Substitutions in a minibinder against a Micrococcales SRPBCC family protein

Target, the SRPBCC family protein: MGHHLELVQHINAPVEAVWRVLTDIPGSARTLSSITRVEIMTPGDYAEGFRWRETRKMMGKEATEEMWVADVDAPTSTTVKAHSGGADYTTRFTLAPTDGGTRLTMFFGAEMENPGTFAKVMLALFGKLGLNITRKQMARDLAEIAAKAEGRDPAAA

Starting binder: MYRLVAALMQAFFSQNPSGGSEKELMERLLDFVEEYLDELEKRGDITEEIEKNIAEIFKKVEQVRKYLAQGDLAAFLNQ

The two are predicted to dock like this:
């Protein structure tokens, strides 16, 4: 069982500036308001295999997930994966230059194999709400990324 | 959606360790869900769309309780 979302954000900054914001994982808690904590787990810079633990606020609850970089084609695309609560998550950013800026596409996918009875009931209850919350959070993240790349305060986004 | 479910299940099971019948534990989970929804409705930042989603969940909880009482939870899950 799985689902996915895709959102597009126009950003008035060059591709390289957007890429720097996206790949600055240590700084992401200052860029993204929903992130409360980031813990880097691997040495070196953003590249395939770079891994961190990320804590986010979500409708009155906090969740911590281990994230890792699966693919990088700098500065045009990157894929981040996570596994949590029996589900596999994929987030992919694609950057395309435009006249005066960058088109940033954010893909989010999630799949769960063989959920137990309790998980099945919870998914049946929260499917629409969970998707709605995810879409709103993606849009907020994109707006905050845009603000940072454009040299504005992400909190004003 | 899976992230919210995971967080809620983690919170529930930390307060309700495994014990008793599966039916009893499921009924406690449904009570926990309703308490969470009541808290969520009190937030000042929810939209009309989210309020509608919450109302739908309350109705589905009622359905799950009905199927659970009949011993037929599988029928609910196959809808």

All structures and binding effects here are model predictions, not experimental findings.

Step 1 tried Y2N/R3L on the starting binder, the first reference. Y2 lay among target residues including H3, Y89, M112 and L123, while R3 formed a salt bridge with the target's E65. The variant was predicted to bind worse. N2 kept only L123, and L3 packed on M58, Y89 and F108 without the salt bridge, so lost ring packing and lost charge pairing may both have mattered.

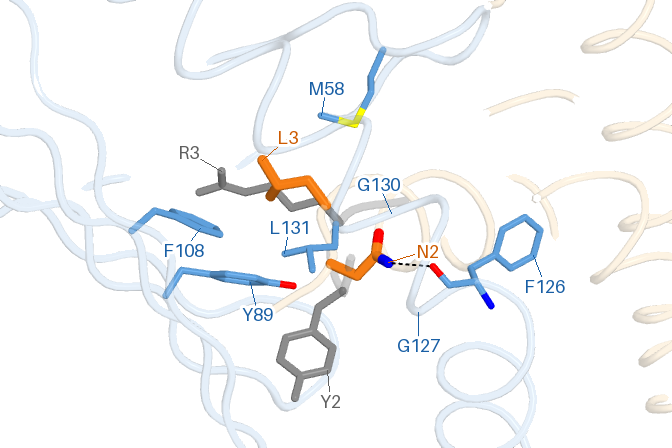
Y2N/R3L near target M58, Y89 and F108, with old side chains gray, new ones orange and target residues blue. The close-ups each come from a single predicted structure, whose polar contacts are dashed; only those that persist from model to model count as bonds in the text.

Step 2 made L4T/L8Q in helix 1, where L4 touched the target's M58 and F126, and L8 its K61, M122 and F126. Compared with the reference, the variant showed a large loss of predicted affinity. T4 only grazed M58 and Q8 only grazed K61. Polar side chains probably served this greasy surface poorly.

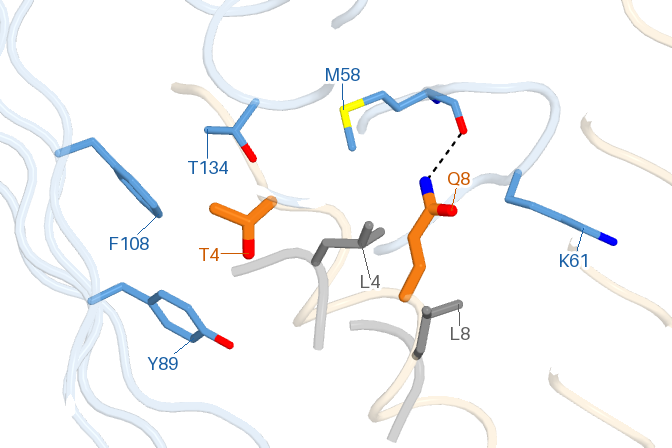
L4T/L8Q near target M58 and K61, with the old binder laid onto the new pose.

Step 3 introduced M26S/Y36W in helix 2. M26 rested on the target's F118 and V121, while Y36 touched K61 and F126 and hydrogen-bonded to the M59 backbone. Modeling suggested that the binder lost much of its affinity. No reliable pose emerged, so contacts could not explain why.

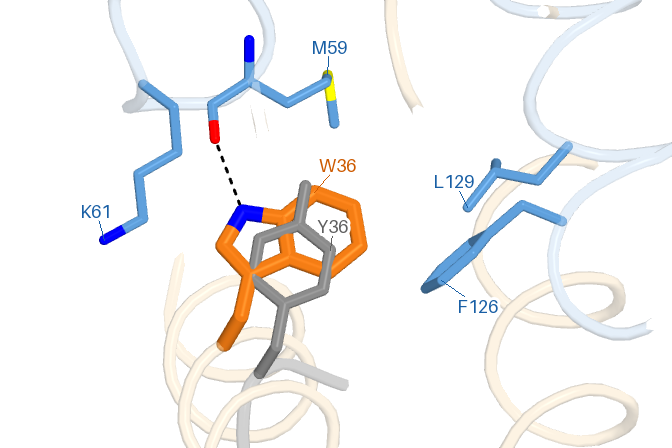
Y36W with target M59, K61, F126 and L129.

Step 4 combined A7I/I50M. A7 in helix 1 brushed the target's K61, and I50 in helix 3 lay against L129 and K136. The pair left the binder a stronger one in the model, and this became the reference. I7 reached M58, K61 and A63, while M50 stayed on L129. The larger residue at 7 plausibly filled spare room, though neither substitution was tested alone.

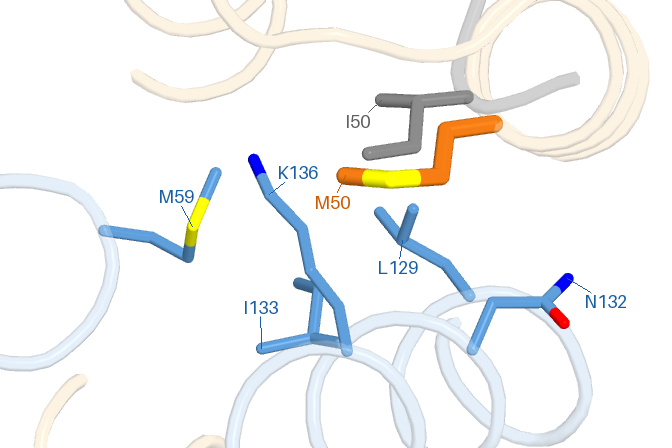
I50M with target L129, N132, I133 and K136.

Step 5 tested N53Q/L73M. N53 touched the target's K128 and L129 and hydrogen-bonded to N132, while L73 in helix 4 sat on V121. The pair appeared to have no real effect on predicted binding, and the reference stayed. Q53 preserved those interactions, suggesting either amide fitted, while M73 only skimmed V121.

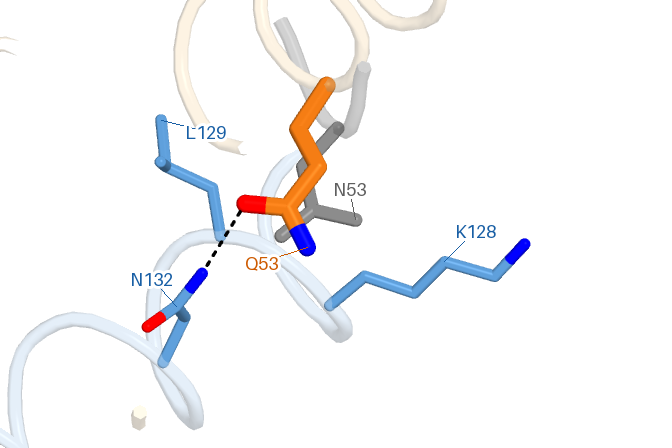
N53Q with target K128, L129 and N132.

Step 6 made F13E/L30Q/E39L. F13 lay on the target's F118, L30 grazed L125, and E39 had no lasting contact. The variant was predicted to bind far worse. E13 scarcely reached F118, Q30 and L39 stayed off the target, and the binder's E22 and L25 also left F118. A charge may have disrupted the nonpolar cluster around that ring.

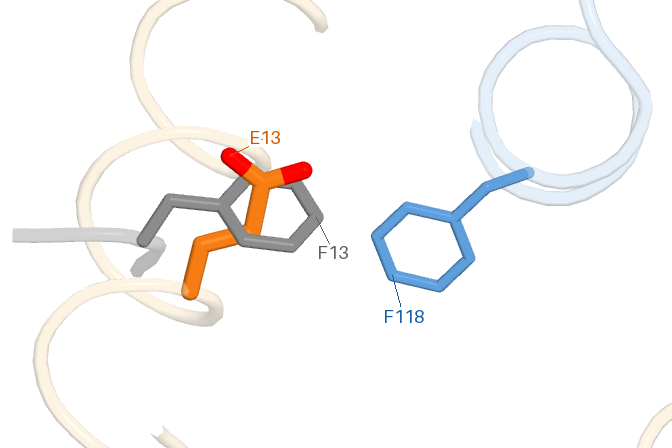
F13E with target F118.

Step 7 tried L8D/L73V, replacing leucines that packed against the target's M122 and F126, and V121, respectively. Relative to the reference, computed affinity fell steeply. The pose shifted, D8 held no contact, and V73 only brushed T117 and V121. As in step 2, a polar residue at 8 probably could not replace leucine's packing.

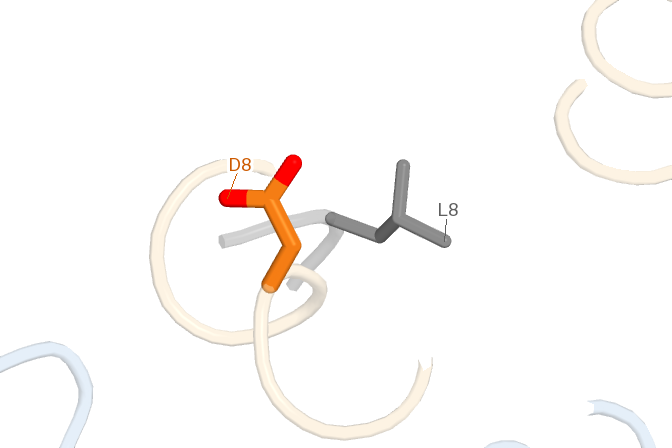
L8D, with the old binder laid onto the new pose.

Step 8 introduced D45Q/L73M. The loop residue D45 formed a salt bridge and a backbone hydrogen bond with the target's K136, and L73 touched V121. Modeling suggested that the binder lost affinity. Q45 no longer engaged the target, and M73 again skimmed V121. Since L73M had been tolerated in step 5, removing the aspartate was the likelier cause.

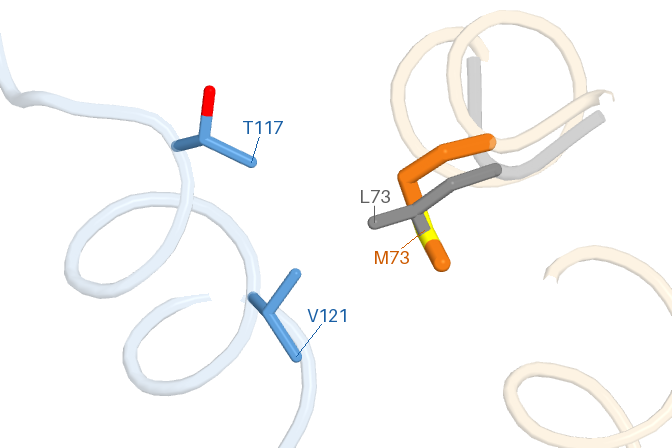
L73M with target T117 and V121.

Step 9 paired E49K/V61T in helix 3, where E49 hydrogen-bonded to the target's N132 and V61 touched L125. These left an equally good predicted binder, and the reference was unchanged. K49 still touched N132 without the hydrogen bond, which was apparently dispensable. T61, shaped much like valine, kept L125.

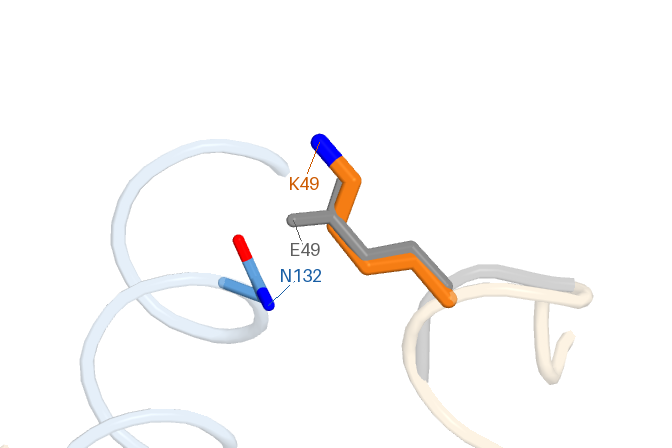
E49K with target N132.

Step 10 tested L30I/L40F/F76G. L30 grazed the target's L125, L40 lay on M59, and F76 covered A124. In the model, the set appeared to impair binding severely. I30 brushed V121 and L125, F40 added L129, and G76 lost contact. Glycine may have left a cavity and loosened helix 4, though its share was not isolated.

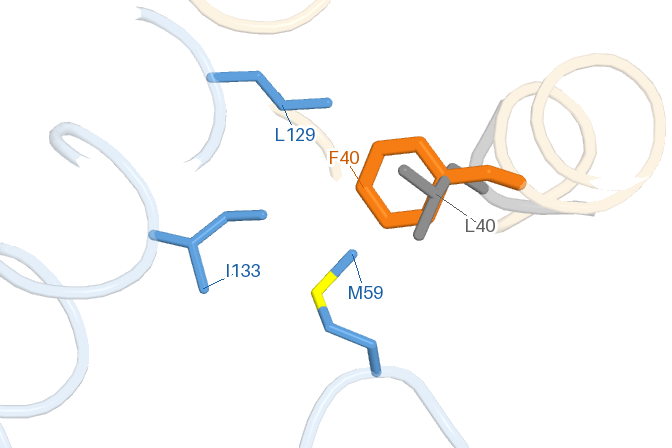
L40F with target M59, L129 and I133.

Step 11 made L25F/L37Y/L73A, at leucines touching the target's F118, F126 and V121, respectively. The variant was expected to bind much worse. It could not be placed with confidence, so crowding by the rings and lost packing at 73 remained guesses.

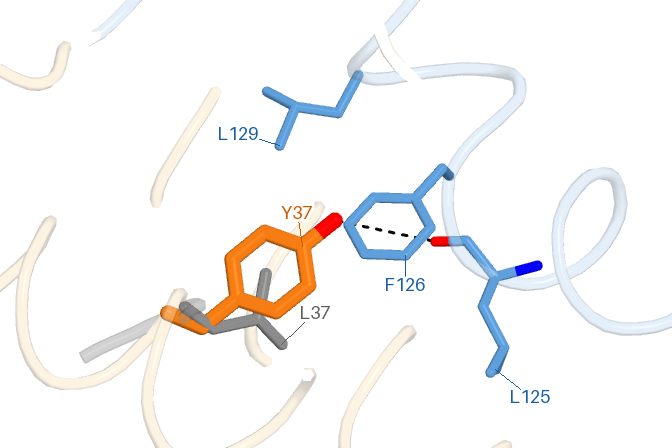
L37Y with target L125, F126 and L129.

Step 12 tried E49N/V64D. E49 hydrogen-bonded to the target's N132, and V64 in helix 3 touched V121. Against the reference, the variant showed a large drop in predicted affinity. There was no dependable pose. Because position 49 had tolerated lysine, a charge beside the nonpolar V121 was the more plausible cause.

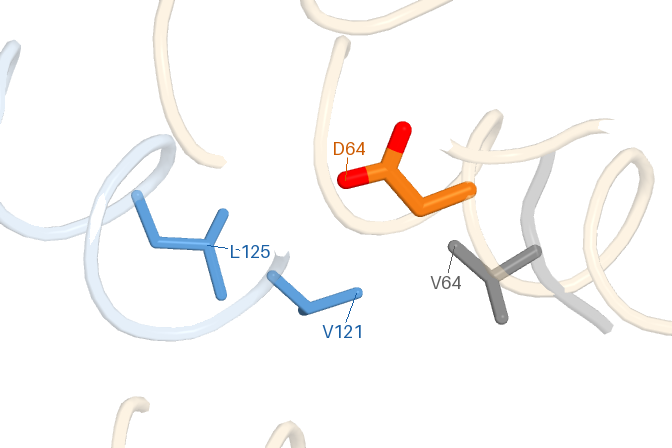
V64D with target V121 and L125.

Step 13 introduced M1P/R43K/D45S, all outside the helices. M1 touched the target's H3, L123, G127 and G130, R43 lay on M59, and D45 paired with K136. Modeling suggested a loss of affinity. P1 traded L123 for L131, K43 only grazed G60, and S45 lost contact. This fitted a preference for aspartate at 45 without proving it.

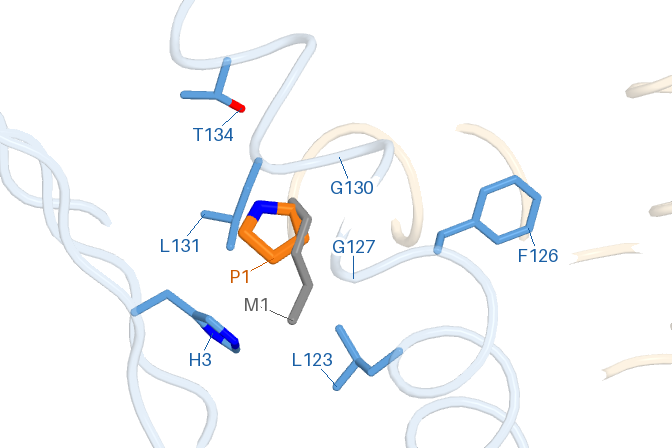
M1P with target H3, L123, G127, G130 and L131.

Step 14 combined M9L/A11E/V33S. M9 touched the target's F118, A119 and M122, A11 had no stable contact, and V33 met M122, L125 and F126. The set left a stronger predicted binder, which became the reference. L9 kept the methionine's partners, E11 formed a salt bridge with K61, and S33 retained only F126. The new charge pair may have outweighed the lost packing, but it was never tested alone.

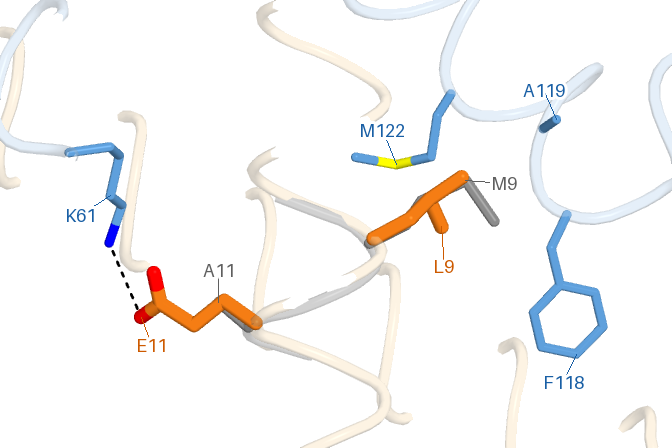
M9L and A11E with target K61, F118, A119 and M122.

Step 15 tested L4I/E11W. L4 touched the target's M58, F126 and G130, and E11 paired with K61. The substitutions appeared to impair modeled binding. I4 kept only G130, while W11 lay on K61 and hydrogen-bonded to the E62 backbone. Either the lost salt bridge or isoleucine's different branching could have been responsible.

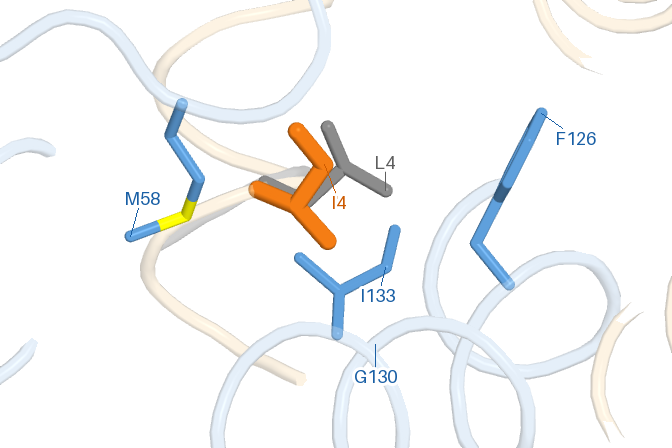
L4I with target M58, F126, G130 and I133.

Step 16 made L4H/M26L/L77K. L4 lay on the target's M58, F126 and G130, M26 on F118 and V121, and L77 in helix 4 on K120 and V121. The variant was predicted to bind worse. H4 touched G130 and I133 instead, while L26 and K77 both left V121 and reached T117. Thinner cover of M58, F126 and V121 was a likely reason.

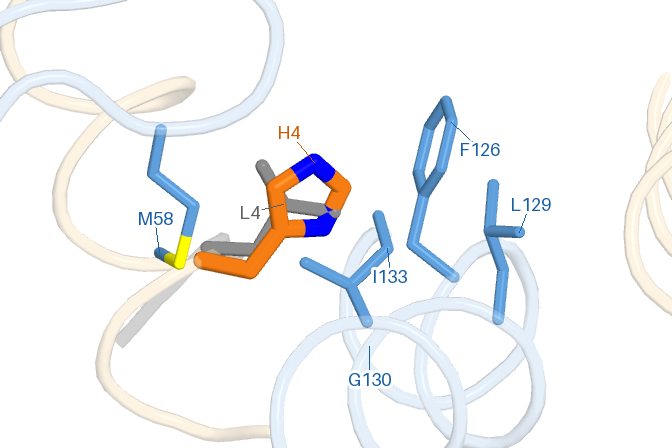
L4H with target M58, F126, G130 and I133.

Step 17 tried E22L/K60R. E22 touched the target's F118, and K60 hydrogen-bonded to the A124 backbone. Compared with the reference, which was retained, computed affinity was essentially unchanged. L22 and R60 kept the same interactions, suggesting that 22 needed no charge and that either long basic residue served at 60.

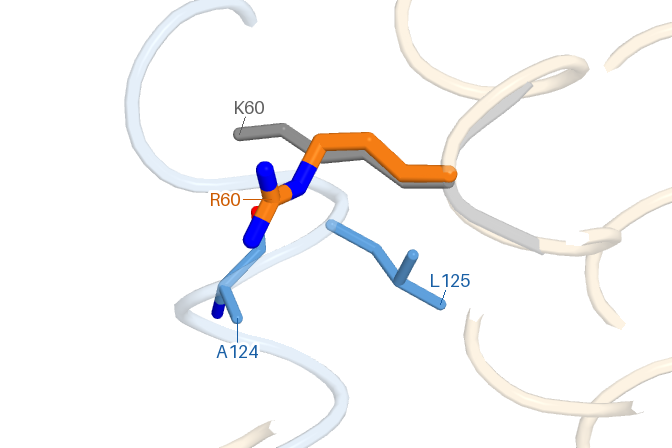
K60R with target A124 and L125.

Step 18 introduced Q10N/E49Y. Q10 made no persistent contact, and E49 hydrogen-bonded to the target's N132. Modeling suggested that the binder retained its affinity, and the reference stood. N10 stayed off the target and Y49 packed on N132. The binder's D45 lost its salt bridge and N53 its hydrogen bond, so these polar links seemed not to be essential.

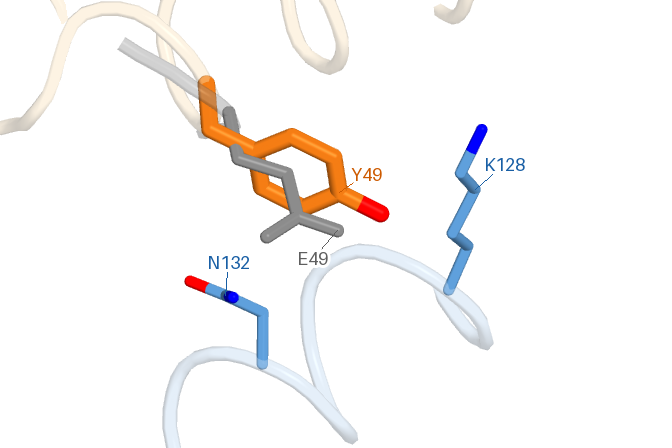
E49Y with target K128 and N132.

The best design came from step 14 and carried A7I/M9L/A11E/V33S/I50M, with better predicted binding than the start.

Its sequence: MYRLVAILLQEFFSQNPSGGSEKELMERLLDFSEEYLDELEKRGDITEEMEKNIAEIFKKVEQVRKYLAQGDLAAFLNQ

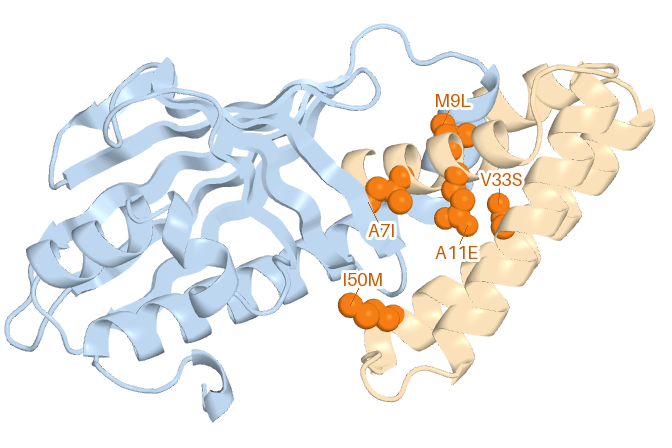
The final complex, target pale blue and binder pale orange, with side chains that differ from the start as orange spheres.

The predictions favored nonpolar cover of the target's helical F118, V121, M122, L125 and F126, and of M58 on a strand. On the binder, that meant leucine at 4 and 8, F13 and M26 against F118, and hydrophobic residues at 64, 73 and 77 toward V121. They also favored keeping Y2 and R3 near the target's Y89 and E65, Y36 by M59, and F76 on A124. The gains came with isoleucine at 7 beside M58 and glutamate at 11 facing K61, each accompanied by other substitutions. Aspartate at 45 was preferred, though its salt bridge was not indispensable, while 10, 22, 49, 53, 60 and 61 tolerated change. Since every step changed several residues, these assignments remained inferences. The clearest pattern to avoid was a small polar or acidic side chain at 4, 8, 13, 26 or 64, each of which featured in a large predicted loss.